A tryptophan set in a loop is the landmark of this site on a GLUG domain-containing protein from Natrialbaceae. The rest of the site is largely polar, rich in arginine, glutamate, serine and threonine, and the design facing it was a helical minibinder of 64 residues. Every structure and binding outcome here is a computer model's best guess, and none was measured.

The target: MGSDDGVEEIEDWHDLNAVRDEDPDIDEYVLITNLDEATAGYDEHVGNSDGGWLSIGNRPSGNATSAFNRTFDGNGHEIADLKIDRRWTSHVGMGLFSWNMGTIKNITVTNADITGQRNVGGLAGRNEEGEVLESSVCEANITGERTVGGLVGENRDGEVLESFTCAADITGETSVGGFVGRNTGEVLESCAGGDVTGEDQVGGFVGANAGGEVVRSWAAVDVIGDDTSGGFAGEQDAVVSSGYWDTEATGQTEGVGDGEGDRNVVGLSTDEMQGERAAENMNALDFEETWVTQADPDRFPVLQWLNDDNGKTDAT

The starting binder: MFEEYIKNHLSEIIDADEFVKSLTYDEDDELYYFFGMIYDSGKEPDTDEIKKKLLEVWDRIDER

The predicted pose of the binder on its target:
Amino acid sequence: MGSDDGVEEIEDWHDLNAVRDEDPDIDEYVLITNLDEATAGYDEHVGNSDGGWLSIGNRPSGNATSAFNRTFDGNGHEIADLKIDRRWTSHVGMGLFSWNMGTIKNITVTNADITGQRNVGGLAGRNEEGEVLESSVCEANITGERTVGGLVGENRDGEVLESFTCAADITGETSVGGFVGRNTGEVLESCAGGDVTGEDQVGGFVGANAGGEVVRSWAAVDVIGDDTSGGFAGEQDAVVSSGYWDTEATGQTEGVGDGEGDRNVVGLSTDEMQGERAAENMNALDFEETWVTQADPDRFPVLQWLNDDNGKTDAT
Amino acid sequence: MFEEYIKNHLSEIIDADEFVKSLTYDEDDELYYFFGMIYDSGKEPDTDEIKKKLLEVWDRIDER
């Protein structure tokens, strides 16, 4: 493996692990194949590693050079079989990435088993002023205590665009969301599917929307909460522009559990969110350039960048 | 971790339940990472440093 014009290709777990070394000559990392438990380096960095995968950008050294601040291009590939079990650590968060301040795009994380305490997500523990684009987390078990999301634990002033979770089983205590645990940034054109279980601030899409905005997004997630829960947001103290939630899948009677922010979310039946009629019923979504309906009346819309070659289904 | 430390070592000065209930999100994170750094070091914790940190946060709570 070599670098050319500041680009480093990743073909195994050794290469992926080396991303944390922050080589000053590398601006972009590009995945050129899928990684899984059969790929070189798995046992060393995941399977037989104490606590599992050591998340990229995990050191809270008190400066930005400890966060991932480059570009990671999954190139449409998957990283599968992540295992993390780490608690009581100074790491910023848990996920493929711990602390992102750069750009993560075009990557799927699948079949992951992640356990942490704070800021736990399949893709990133914390996205701080960074970007996450066209990425997904599917078939994952994600467990934490506070600020737990399927894709991102905490979106702190960052941007998450055209991304989704599917078949993700999310468990936490406080600020637990199918897509993101806590948001103070921008989340746009995204969706969540799977199961969410928690105690307080439990939402199908977002646990706590504490700032920023969630725009043109939807959730079809089984939601189980003890104190405060909603089909879309557990606690909403900020802005939601055109949020949709499945009243049947979530089992919730309210889209928003608590909070003093906007409650501008729309509850729909599963039938209204599936098939060709989804475009009519979720009419704030852009079905010309961003989403595409399914002819099968039992399927949710998918993002247009997603294709069958990825082996992905809708968020549910 | 810090709640249990308060109960065991600072209970006559700090009400642990009130301390936990009064933390802002950022204060809770501050303490979490402070204790996480001690745990990651593998060394015995400096009891004076821990007490000083907890009292510093308690003073902020008391001031508001």

In the starting model, the binder's third helix made most of the contacts. Its Y25, D28 and D29 faced an arginine-rich patch of the target, while Y32 through D40 lay along the loops carrying target W88 and R118.

## Y25->E

If Y25->E were made, binding would probably be compromised. In helix 3, the tyrosine had rested against target R146, E154 and R182 and hydrogen-bonded to T147. With glutamate, the binder could not be placed reliably. An acid might seem suited to those arginines, but it probably could not replace the ring's broad surface, and target E154 may have repelled it.

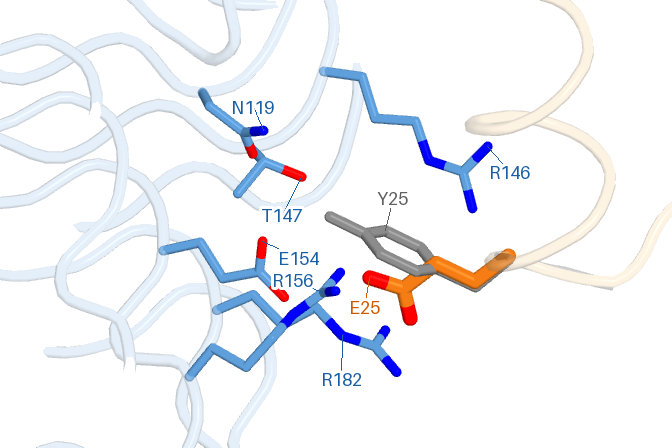
Y25->E overlaid on the earlier pose, with the old side chain in gray, the new in orange and target residues, including R146, E154 and R182, in blue. These views use one predicted model apiece and draw its polar contacts as dashes; the text counts only contacts that most of the models share.

## Y25->E + D40->E

This mutant combined Y25->E + D40->E, and the predicted outcome for binding was a decline. Binder D40, farther along helix 3, had touched target T89 and hydrogen-bonded to the side chain and backbone of S90. No dependable pose emerged. Since Y25->E had already hurt alone, the effect of lengthening D40 remained unknown.

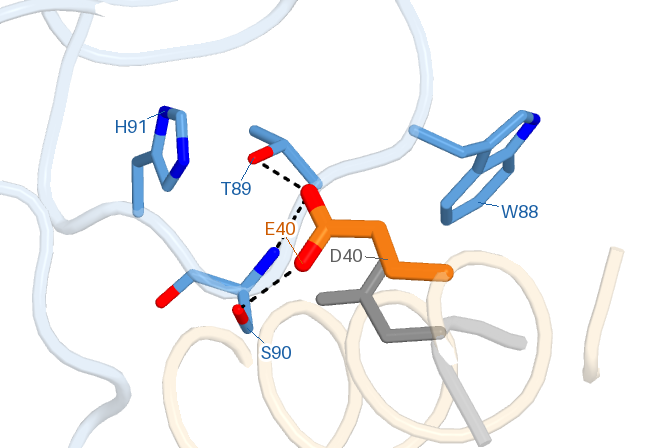
D40->E beside target W88, T89, S90 and H91.

## V20->W + D28->A

Together, V20->W + D28->A boosted predicted binding. The valine in helix 2 had made no lasting contact, whereas tryptophan lay against target R146 and E173, with a backbone hydrogen bond to R146. In helix 3, alanine gave up the aspartate's salt bridges to target R118 and R146 but still touched R146.

Elsewhere, binder K21 paired with target D227, L23 met target R146, and Y32 hydrogen-bonded to target E145, while Y32 and Y33 lost their packing against target W88 and V92, respectively. An indole is a good partner for arginine's flat charged group, which may explain the gain, but neither replacement was tested alone. Both were kept in what became the current lead.

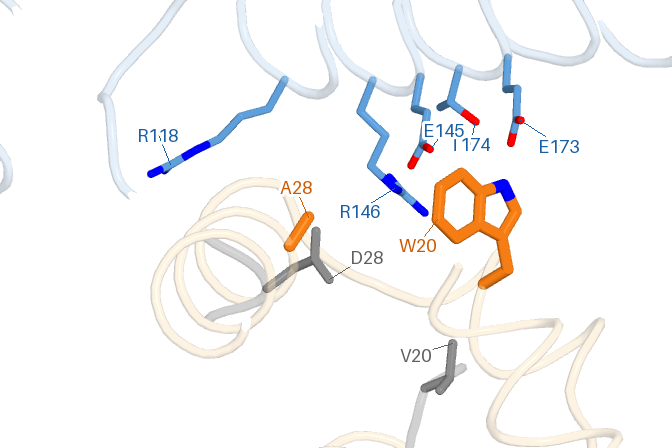
V20->W + D28->A with target R118, E145, R146 and E173.

## D29->P

For the D29->P mutant, computed affinity declined steeply. This helix 3 aspartate had formed salt bridges with target R118 and R126, and without it the binder's position became uncertain. Proline removes both the charge and a backbone hydrogen bond donor, so it may have disturbed the helix as well as the arginine pairing.

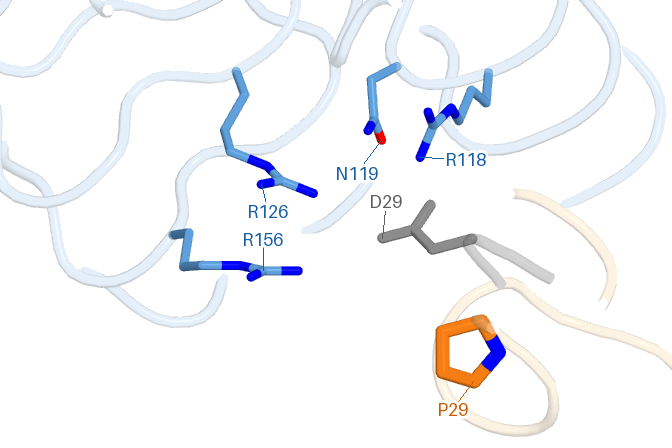
D29->P overlaid on the earlier pose, near target R118, R126 and R156.

## Y25->I + G36->Y

With Y25->I + G36->Y, both in helix 3, binding would probably be severely compromised. In the current lead, Y25 leaned on target R182, and G36 only grazed target T89 and S90. The mutant had no trustworthy pose. Isoleucine may have lacked the ring's reach, or the new tyrosine may have crowded the target loop, but the two effects could not be separated.

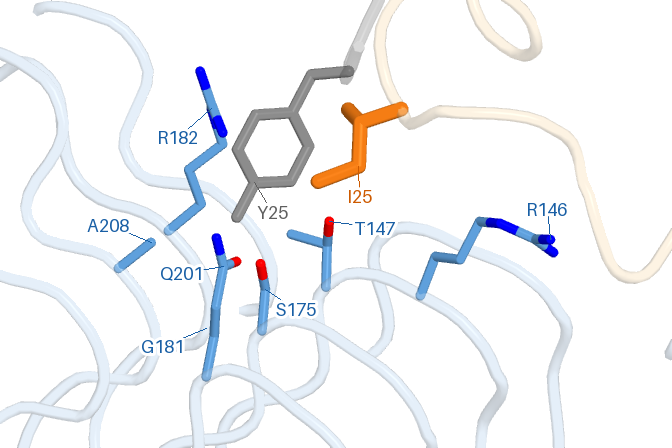
Y25->I among target R146, T147 and R182.

## D29->E

The replacement D29->E brought a large decline in predicted binding. The aspartate's salt bridges to target R118 and R126 gave way to a complex that could not be modelled with confidence. Glutamate keeps the charge and adds just one methylene, which suggests that this position depended on aspartate's short reach and geometry.

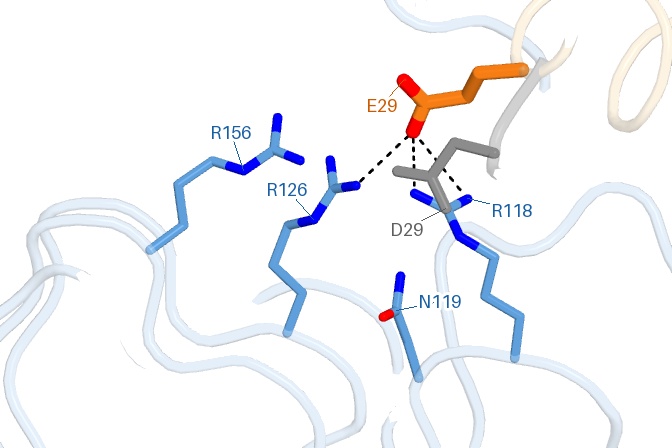
D29->E near target R118, N119, R126 and R156.

## W20->K

In this binder, W20->K did not appreciably alter predicted binding. Lysine traded the tryptophan's packing and its backbone hydrogen bond to target R146 for salt bridges with target E173 and E199. This helix 2 position could apparently use either a broad ring or a long cation that reached the acids. The current lead kept W20.

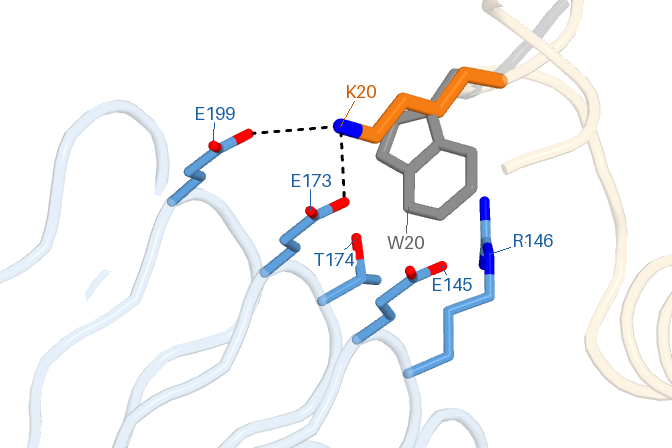
W20->K with target R146, E173 and E199.

## Y32->E

For the Y32->E mutant, modelled affinity declined. From the middle of helix 3, the tyrosine had nestled among target Q117, R118, E145 and R146, hydrogen-bonding to E145. The mutant's placement was unresolved. Glutamate probably covered less of that surface, and it would have brought a like charge toward target E145.

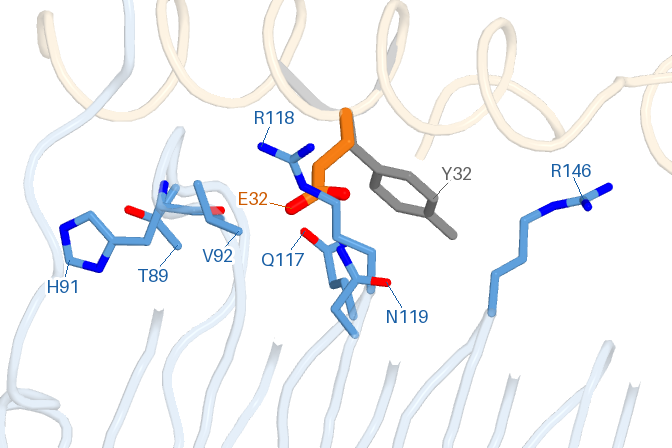
Y32->E overlaid on the earlier pose, near target Q117, R118 and R146.

## E3->K

With E3->K in helix 1, binding would probably be improved. The glutamate had no regular partner on the target, but lysine formed a salt bridge with target E173. Binder M1 also gained a backbone hydrogen bond to target E145, and W20 a hydrogen bond to target T174. A positive charge seemed to suit this acidic part of the site, and K3 joined the current lead.

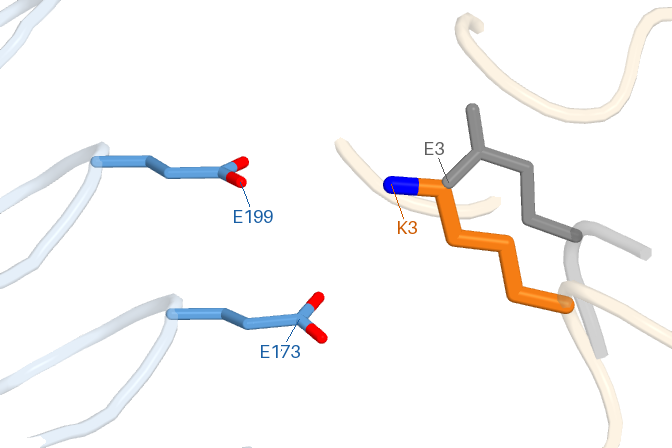
E3->K beside target E173 and E199.

## Y33->K

The next change was Y33->K, and the computed outcome was a decline in binding. The helix 3 tyrosine had sat against target S90. Lysine only brushed S90 and R118, and binder M37 lost its own contact with S90. A flexible, charged chain was probably a poor substitute for a ring, especially near an arginine.

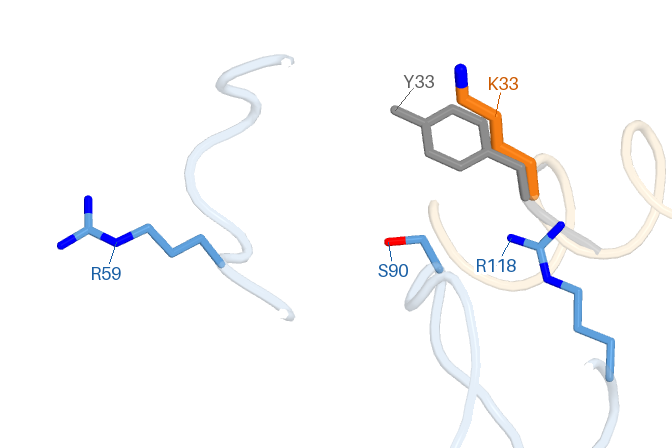
Y33->K with target R59, S90 and R118.

## Y39->K

Y39->K reduced predicted binding. Both the old and new side chains at this helix 3 position lay against target W88, though a thin lysine chain presumably offered the indole less than an aromatic ring did. Binder M1 also lost its contact with target Q117 and its backbone hydrogen bond to E145, so the cost may have extended to the binder's N-terminus.

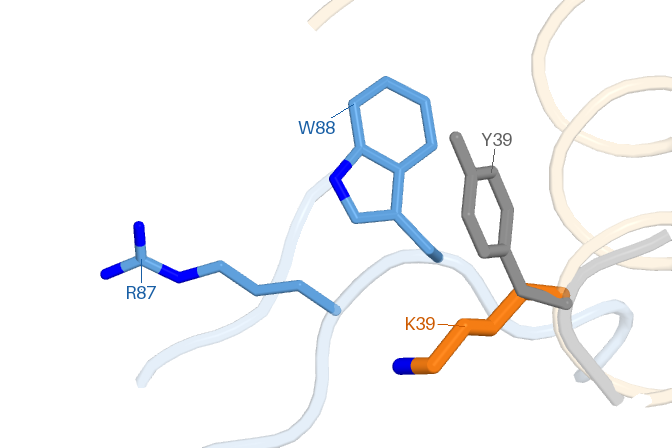
Y39->K next to target R87 and W88.

## M1->Q + Y32->N

For M1->Q + Y32->N, expected affinity fell sharply. The binder's N-terminal methionine had touched target W88 and Q117 and bonded through its backbone to E145, while Y32 had spanned target Q117, R118, E145 and R146. No convincing pose remained. Swapping both for polar amides probably removed useful packing, although the loss could not be assigned to either alone.

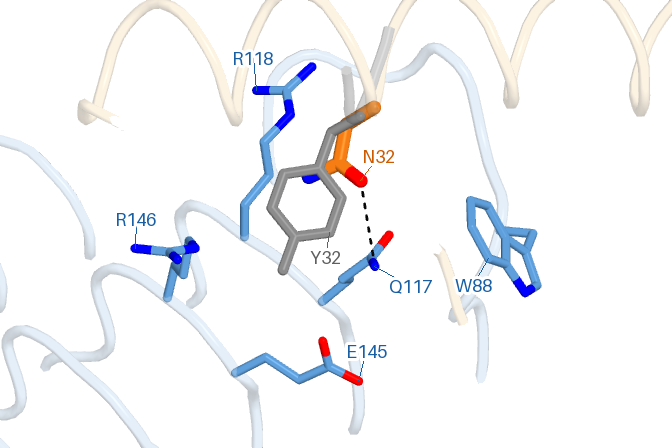
Y32->N among target Q117, R118, E145 and R146.

## F2->L

If F2->L were made, binding would probably be greatly improved. The phenylalanine in helix 1 had not engaged the target consistently. Leucine settled against target W88 and made a backbone hydrogen bond to E145. Binder K3 also bonded to E145 through its backbone, and binder Y5 reached W88.

In exchange, binder M1 gave up its W88 contact and its bond to E145, and W20 lost its backbone bond to target R146. The smaller side chain may have let helix 1 seat more snugly against the target. L2 was carried forward in the current lead.

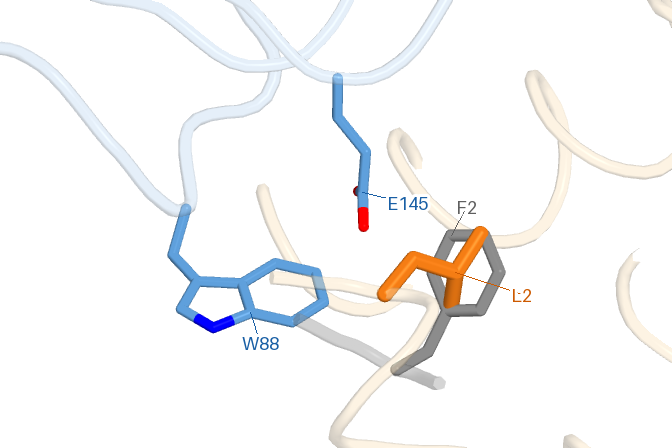
F2->L with target W88 and E145.

## K3->E

Position 3 was changed back with K3->E, and the predicted outcome was a steep decline in binding. The backbone hydrogen bond to target E145 survived, but the salt bridge was gone, and the new carboxylate sat close to target E145 and E173. Binder W20 regained its backbone bond to target R146, apparently too little to offset the likely repulsion.

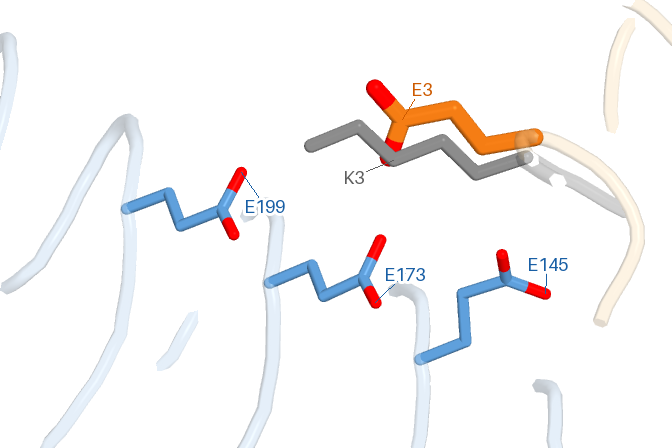
K3->E near target E145, E173 and E199.

## Y33->F

Y33->F left modelled binding essentially unaltered. Phenylalanine kept the contact with target S90 and also touched P60. Taken with the earlier lysine mutant, this suggested that the ring mattered here and the hydroxyl was dispensable. The current lead retained Y33.

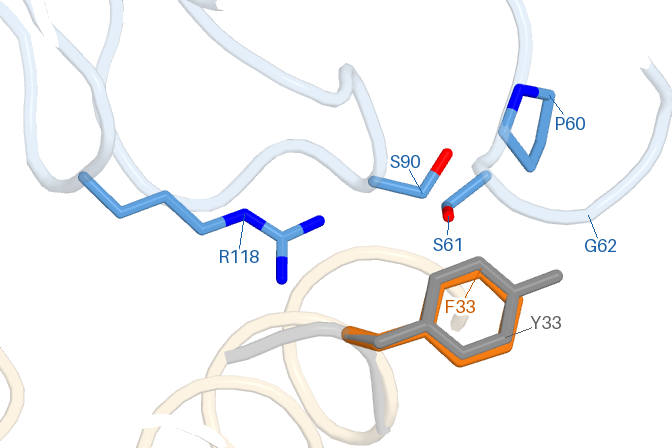
Y33->F beside target P60, S90 and R118.

## K3->R

For the K3->R mutant, predicted affinity held steady. Arginine preserved the backbone bond to target E145 and the salt bridge to E173, and it paired with E199 as well. That added pairing brought no clear benefit, so positive charge seemed to matter more than which residue supplied it. K3 stayed.

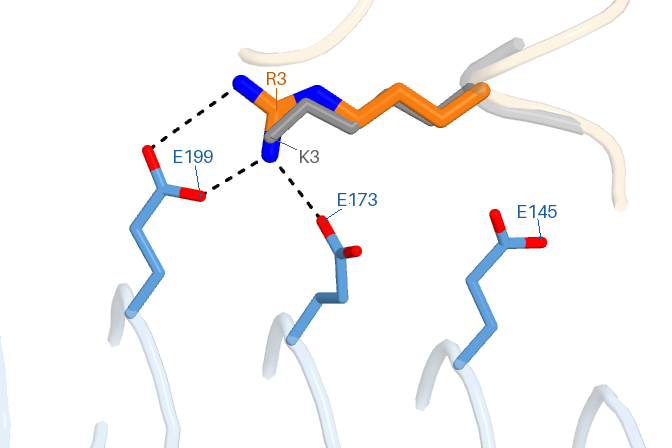
K3->R with target E145, E173 and E199.

## Y25->K

If Y25->K were made, binding would probably be badly compromised. In the current lead, this tyrosine hydrogen-bonded to target N119, R126 and E154 and fitted against N119, T147, E154 and R182. With lysine, the binder had no well-defined placement. Neither charge had substituted for tyrosine, which suggests that this mixed polar patch suited a rigid ring whose hydroxyl can both donate and accept hydrogen bonds.

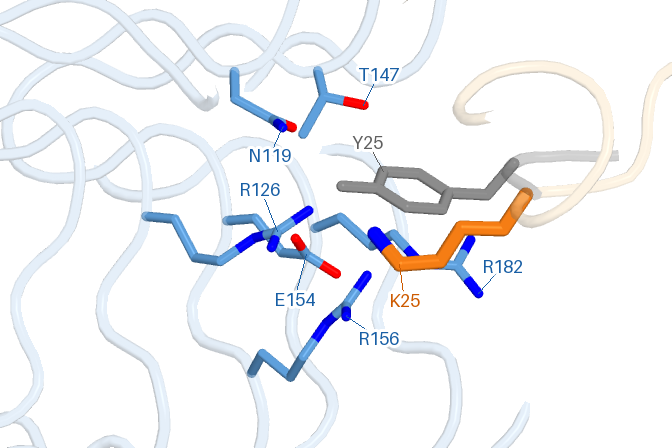
Y25->K overlaid on the earlier pose, among target N119, R126, E154 and R182.

## What the target wants

The best design carried F2->L + E3->K + V20->W + D28->A. Its predicted binding was far better than that of the starting binder, and its interface was modelled with confidence.

Its sequence: MLKEYIKNHLSEIIDADEFWKSLTYDEADELYYFFGMIYDSGKEPDTDEIKKKLLEVWDRIDER

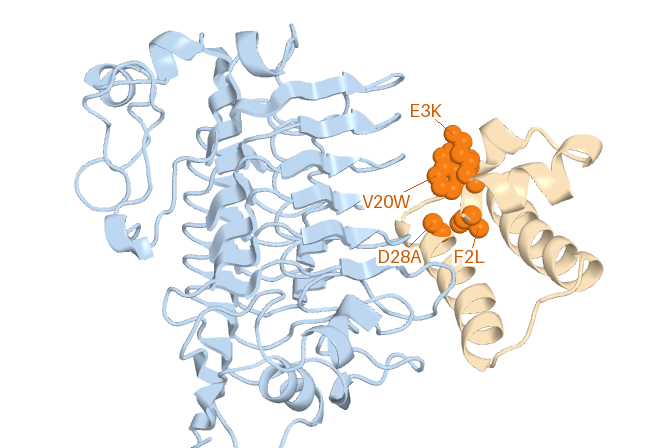
The whole final complex, with the target in pale blue, the binder in pale orange and the side chains that differ from the start as orange spheres.

The predictions favored a binder anchored through helix 3, with tyrosine at 25 for the patch around target N119 and E154, aspartate at 29 for target R118, and tyrosine at 32 between target R118 and E145. They also preferred a ring to lysine at 33, against target S90, and at 39, against target W88. In helix 1, they favored leucine at 2 beside target W88, and lysine or arginine at 3 facing target E173. Position 20 accepted tryptophan or lysine, in both cases alongside alanine at 28.

By the same predictions, the things to avoid are an acid at binder position 3, proline or even glutamate at 29, and trading the rings at 25, 32, 33 or 39 for charged side chains. Despite this site's many charges, adding one to the binder appeared to help where it reached an opposite charge without giving up good packing.